Mutating a minibinder against a bacterial Rieske domain-containing protein

Target, the Rieske domain-containing protein: MTENNEIIRIQIPDDLLTYGIACITFEEQDIVILSHDNEYRAIERWCPHEDGDLGEGLMFGKHIKCPIHGYIFELDKGQCLNQLNMRAQIYEVEIDSQELILRKIA

Starting binder: SLEEELETLKEMQLTLVLMAEAYHQIKDDKKAKAEDRAEAYDIIQELGKILNIINDRIDEVEELIANQ

Backbone model:
């Protein structure tokens, strides 16, 4: 992956604080941010298979299930667990004051 | 061996994923009783916790194999 040092800095979305999940858009990147076990994780919003909305998915442990075709992605590396040829883009998330810093993970 | 442990862990992971898929179908079944759907949700959350442990161990074993 030749992805650069792009950094996405955003205010913590109210939905993330209220519901543990929020969707954002930054420069045509649609991203789902998830809160689990006092950590934040982020994954591309549109499921790689056919653009299912992971923002409407079900989080369980460090995984999210796409509501359309039921693909399950683990949230550390984006590996699909029930379709091993599929991987979703993951972002590393840091907290800086009241902002989130996102960086793509290769 | 580490390779045998990895194979076993991946088999456990697949089993847990299949169980999660089955319970997701129940949770999403609008014709199922509300109590059954709520129970399925709780079971899915527990399966998620177990999957975390299995996934973490898989990562550890893969790292150990890579460093041999």
């Amino acid at each position: 992956m030749t992805e650069n040092n792009e950094i996405i800095r955003i205010q913590i979305p109210d939905d993330l604080l209220t519901y543990g999940i929020a969707c954002i858009t930054f420069e045509e990147q649609d991203i789902v941010i998830l809160s689990h076990d006092n950590e934040y994780r982020a994954i591309e919003r549109w499921c790689p298979h056919e653009d299912g909305d992971l923002g409407e998915g079900l989080m369980f442990g460090k995984h999210i299930k796409c509501p359309i075709h039921g693909y399950i992605f683990e949230l550390d590396k984006g590996q699909c667990l029930n379709q091993l040829n599929m991987r979703a883009q993951i972002y590393e998330v840091e907290i800086d004051s009241q902002e989130l810093i996102l960086r793509k993970i290769a | 061996s580490l390779e045998e442990e990895l194979e076993t862990l991946k088999e456990m992971q697949l089993t847990l994923v299949l169980m999660a898929e089955a319970y997701h179908q129940i949770k999403d079944d609008k014709k199922a009783k509300a109590e059954d759907r709520a129970e399925a949700y709780d079971i899915i959350q527990e399966l998620g916790k177990i999957l975390n442990i299995i996934n973490d161990r898989i990562d550890e074993v893969e790292e150990l194999i890579a460093n041999q």

All structures here were computer models, and every binding effect was predicted from them rather than measured.

Candidate 1. The E21F variant was predicted to bind far more weakly than the starting design. The binder's E21, on helix 1, had hydrogen-bonded to target N82, and the variant had no reliable docked position. A bulky, nonpolar ring may have fitted poorly at this polar spot.

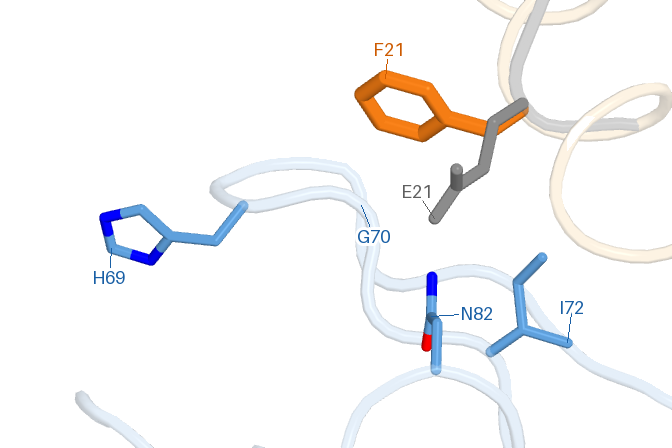
E21F overlaid on the earlier pose, with the old side chain gray, the new one orange and target H69, G70, I72 and N82 blue. These views use one predicted model apiece and draw its polar contacts as dashes; some don't hold up in repeat predictions, and the text doesn't count them.

Candidate 2. With L51T in place, predicted binding was much weaker than for the starting binder, still the working design. L51, on helix 2, had rested against target H63, whereas the variant could not be placed with confidence. Threonine is shorter, more polar and less comfortable in a helix, any of which could have mattered.

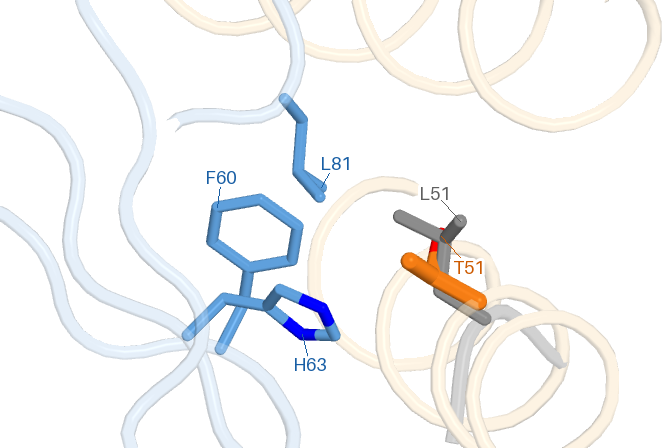
L51T with target F60, H63 and L81.

Candidate 3. A20G made the binder far less potent than the working design in the predictions. The helix 1 alanine had touched target F60, and without it no convincing complex emerged. Glycine removes that methyl group and also tends to loosen helices.

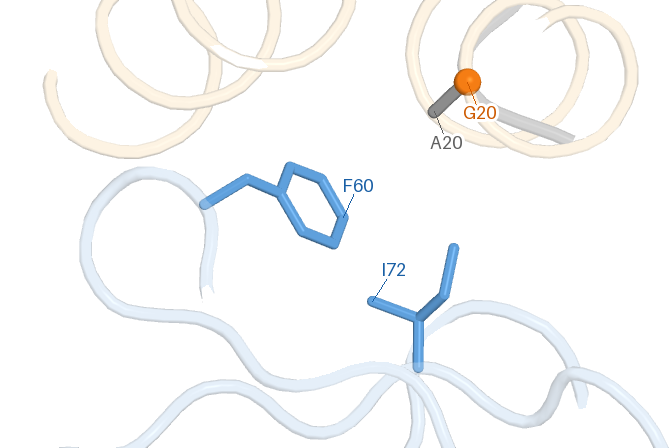
A20G overlaid on the earlier pose, with target F60 and I72.

Candidate 4. For predicted binding, L51I was a step backward from the working design. The binder docked differently, with I51 against target N82 where leucine had met H63. Isoleucine is about as hydrophobic as leucine but branches next to the backbone, like threonine, which suggested that shape mattered here.

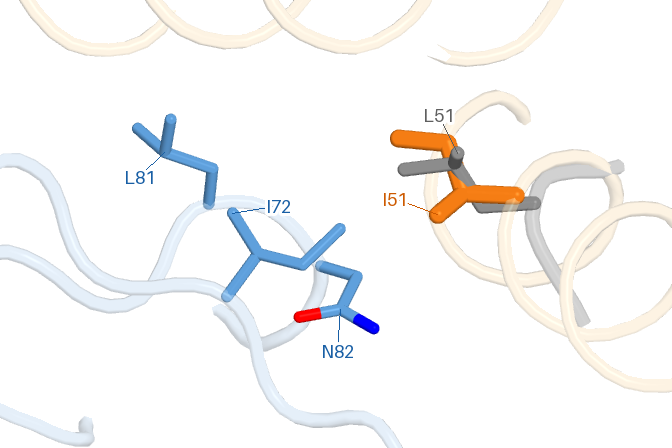
L51I, with the old binder overlaid on the new pose beside target I72, L81 and N82.

Candidate 5. Upon N52E, the complex was predicted to form much less readily than with the working design. N52, on helix 2, had nestled against target G61 and K62 and hydrogen-bonded to the K62 backbone. The variant's placement was uncertain, perhaps because glutamate was too long for this close approach to the loop.

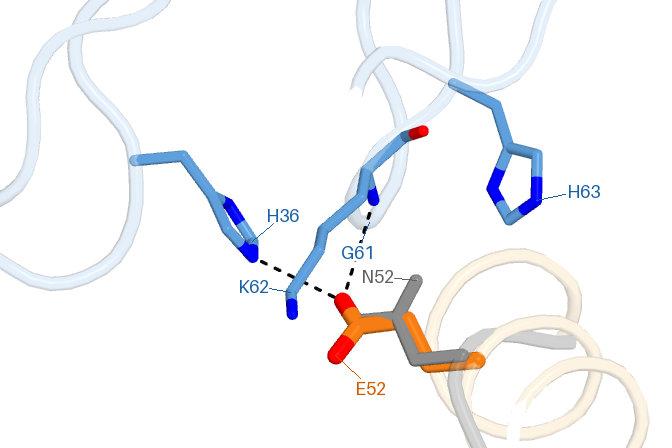
N52E with target H36, G61, K62 and H63.

Candidate 6. The E21K variant's computed binding was far weaker than the working design's. No trustworthy arrangement remained to replace the one in which E21 bonded to target N82. The reversed charge or lysine's greater length could have been responsible.

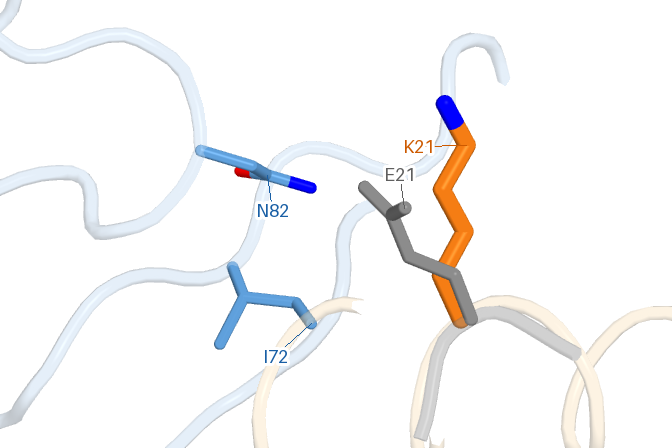
E21K overlaid on the earlier pose, with target I72 and N82.

Candidate 7. With N52D in place, modelled binding was stronger than for the working design. Aspartate kept asparagine's contacts with target G61 and K62, including the backbone hydrogen bond, and added a hydrogen bond to H63. It apparently offered a better acceptor at the same short reach. N52D was carried forward.

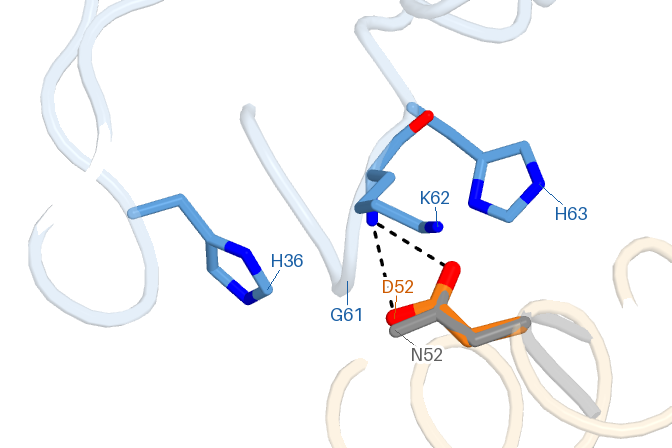
N52D with target H36, G61, K62 and H63.

Candidate 8. D59V left the binder's expected potency about level with the working design's. D59, on helix 2, had formed a salt bridge with target K77 but also sat near the negative D76, while valine made no lasting contact. The lost attraction and repulsion may have roughly cancelled. D59 stayed.

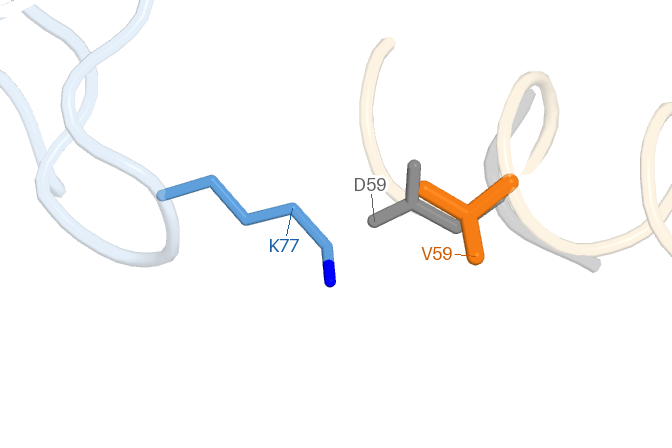
D59V with target K77.

Candidate 9. D59N was neither a gain nor a loss in predicted binding. The neutral amide only grazed target K77, again suggesting that the salt bridge was worth little overall. The working design was unchanged.

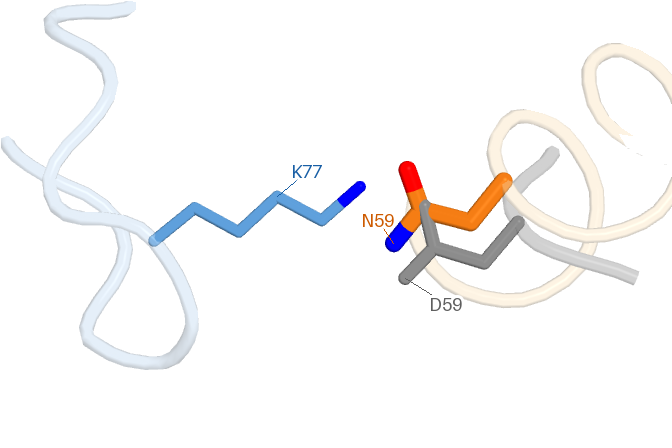
D59N with target K77.

Candidate 10. Upon I44A, the modelled complex formed far less readily than with the working design. I44, on helix 2, had packed against target L58 and F60, and the variant found no dependable fit. Alanine probably left too little side chain to cover this hydrophobic patch.

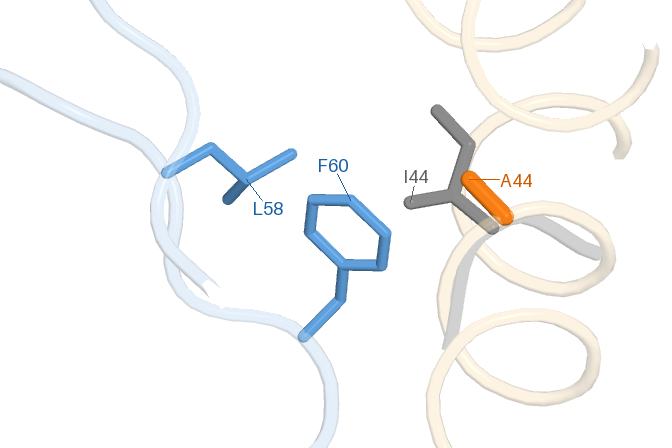
I44A overlaid on the earlier pose, with target L58 and F60.

Candidate 11. The K27Y variant was predicted to bind more strongly than the working design. Both side chains reached from helix 1 to target L58, so the contacts alone did not explain the gain. A broad ring may simply cover leucine better than a flexible, charged chain does. K27Y joined N52D in the working design.

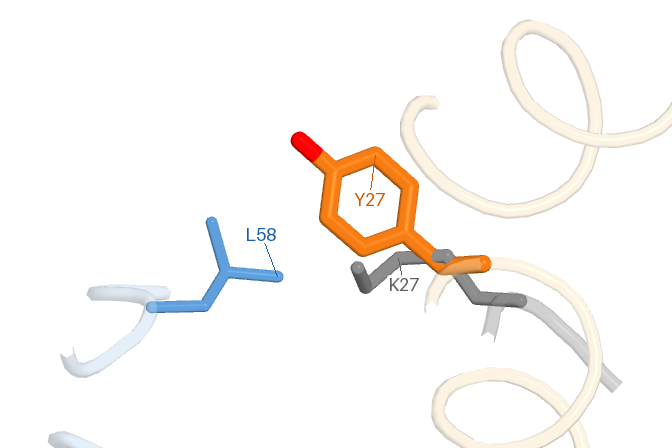
K27Y with target L58.

Candidate 12. With G48Q in place, computed binding fell far below the working design's. G48, on helix 2, had only brushed target F60, G61 and H63, yet the variant could not be docked reliably. Glycine was probably letting the helix lie close to the target.

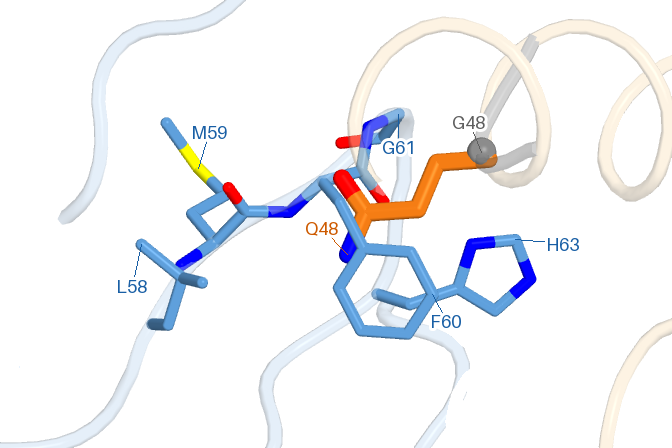
G48Q overlaid on the earlier pose, with target L58, M59, F60, G61 and H63.

Candidate 13. G48N left the binder much less potent than the working design, according to the predictions. Even this shorter amide gave no credible complex, supporting the idea that there was little room beside target F60, G61 and H63.

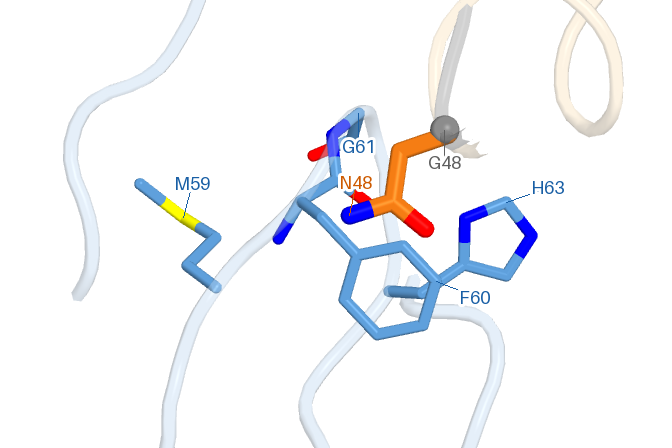
G48N overlaid on the earlier pose, with target M59, F60, G61 and H63.

Candidate 14. In predicted binding, H24F was an improvement over the working design. On helix 1, phenylalanine retained histidine's packing with target L58, F60 and K65 and also reached I72, although the binder's A20 lost touch with F60. The larger, less polar ring likely suited this mostly hydrophobic surface. H24F was carried forward.

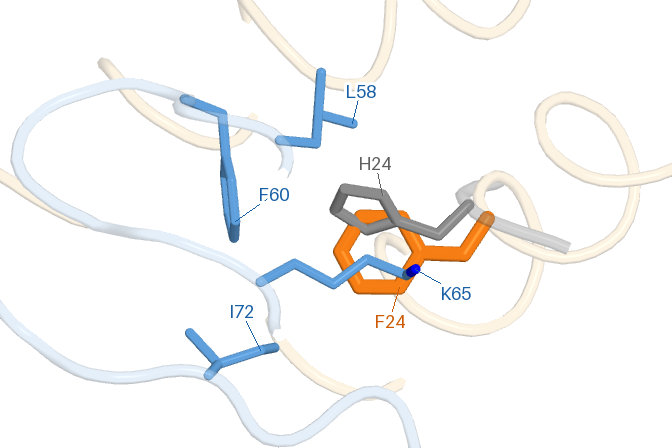
H24F with target L58, F60, K65 and I72.

Candidate 15. Upon D52E, the complex was expected to form less readily than with the working design. Glutamate kept the contacts with target G61 and K62, but traded the H63 hydrogen bond for one to H36 and approached the negative D37. As with N52E, the extra length seemed to hurt, here by carrying the charge toward another acid.

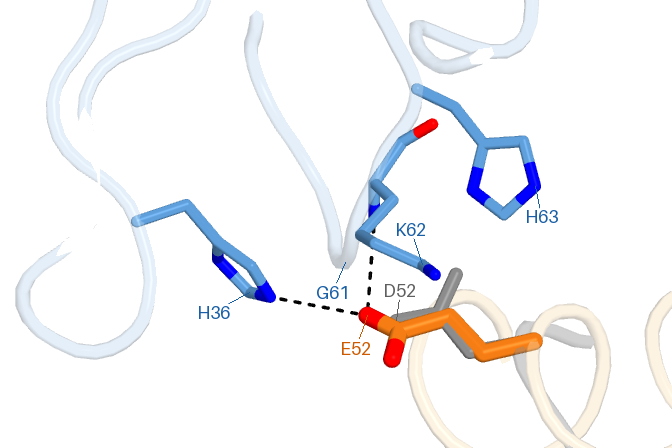
D52E with target H36, G61, K62 and H63.

Candidate 16. The L51R variant's modelled binding was far weaker than the working design's, in which L51 touched both target H63 and L81. Arginine packed against and hydrogen-bonded to H63 but lost L81. The binder's D52 and N55 also lost their hydrogen bonds to H63, and its I44 left target L58. The new bond apparently came at the expense of the surrounding fit.

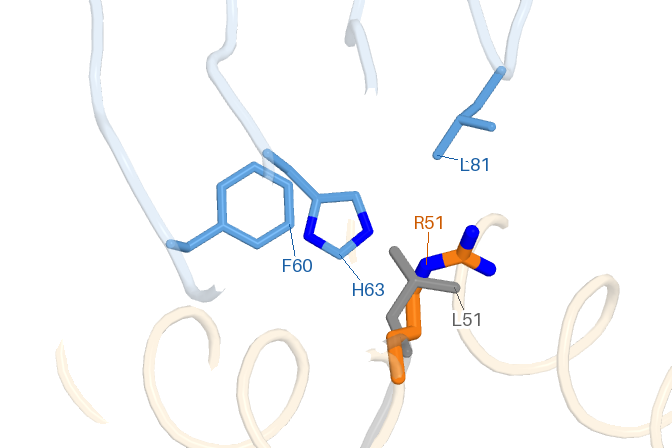
L51R with target F60, H63 and L81.

Candidate 17. With L51M in place, predicted binding was about the same as for the working design. Methionine stayed against target H63 and exchanged L81 for F60. Being nonpolar and unbranched near the backbone, it plausibly did leucine's job where threonine, isoleucine and arginine had not. L51 was retained.

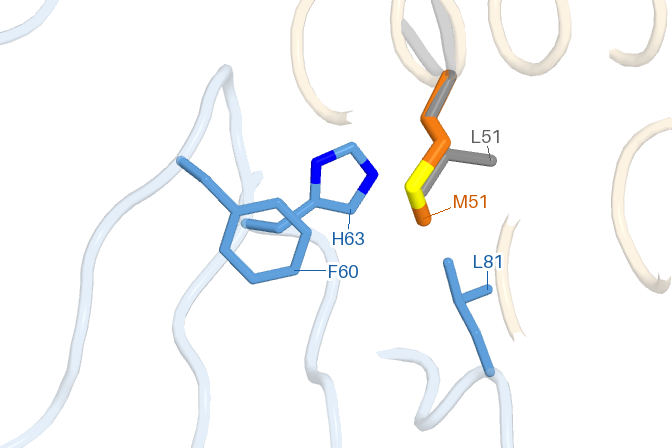
L51M with target F60, H63 and L81.

Candidate 18. E21Q left the binder about as potent as the working design in the predictions. Glutamine made only glancing contact with target N82, so neither the hydrogen bond nor the negative charge seemed essential. The losses with phenylalanine and lysine more likely reflected what those residues introduced. E21 stayed.

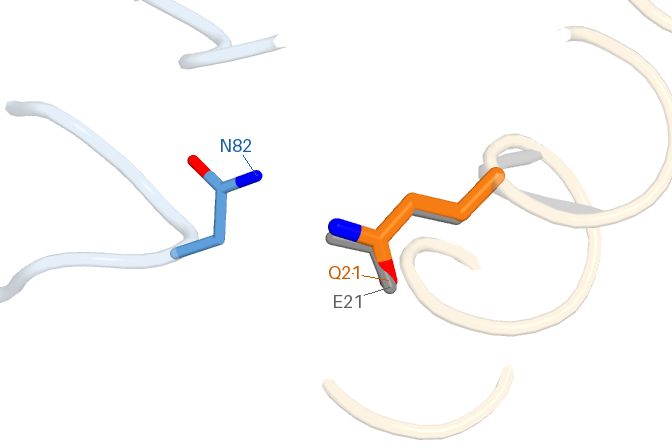
E21Q with target N82.

Candidate 19. For computed binding, A20V was neither a step forward nor back from the working design. Valine restored the target F60 contact that A20 no longer made, but the binder's F24 lost target I72 and its I44 lost L58, possibly offsetting the gain. Since that F60 contact seemed dispensable, the earlier glycine result may have owed more to helix flexibility. A20 stayed.

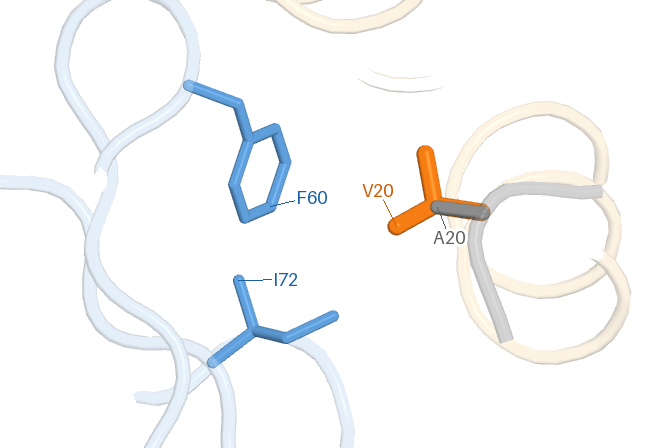
A20V with target F60 and I72.

The best design overall carried H24F, K27Y and N52D. It had a confidently modelled interface and was predicted to bind far better than the starting binder.

Final sequence: SLEEELETLKEMQLTLVLMAEAYFQIYDDKKAKAEDRAEAYDIIQELGKILDIINDRIDEVEELIANQ

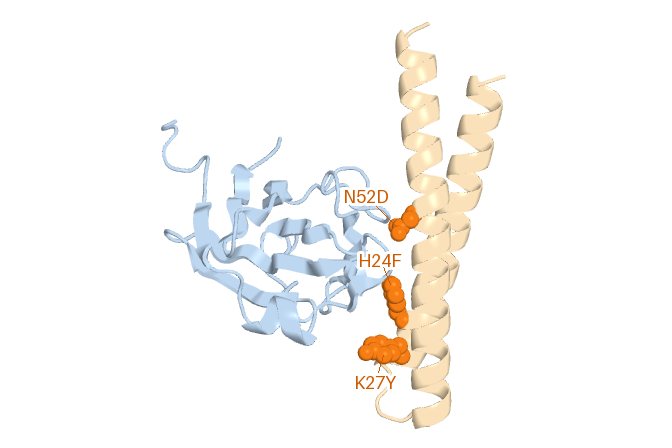
The final complex, with the target pale blue, the binder pale orange and the side chains that differ from the start as orange spheres.

For this target, the predictions favored generous hydrophobic coverage of L58 and F60, with aromatic rings at binder positions 24 and 27 and isoleucine rather than alanine at 44. Around target G61, K62 and H63 they favored a close fit: glycine at binder position 48, leucine or methionine at 51, and a short acid at 52. The binder's V17, D28, Y41, Q45, N55 and D56 also contacted the target, but their importance went untested.

There was more latitude elsewhere on the binder, with glutamate or glutamine at 21, alanine or valine at 20, and aspartate, asparagine or valine at 59 all predicted to bind similarly. The predictions argued against glycine at 20, phenylalanine or lysine at 21, amide side chains at 48, β-branched residues or arginine at 51, and the longer glutamate at 52.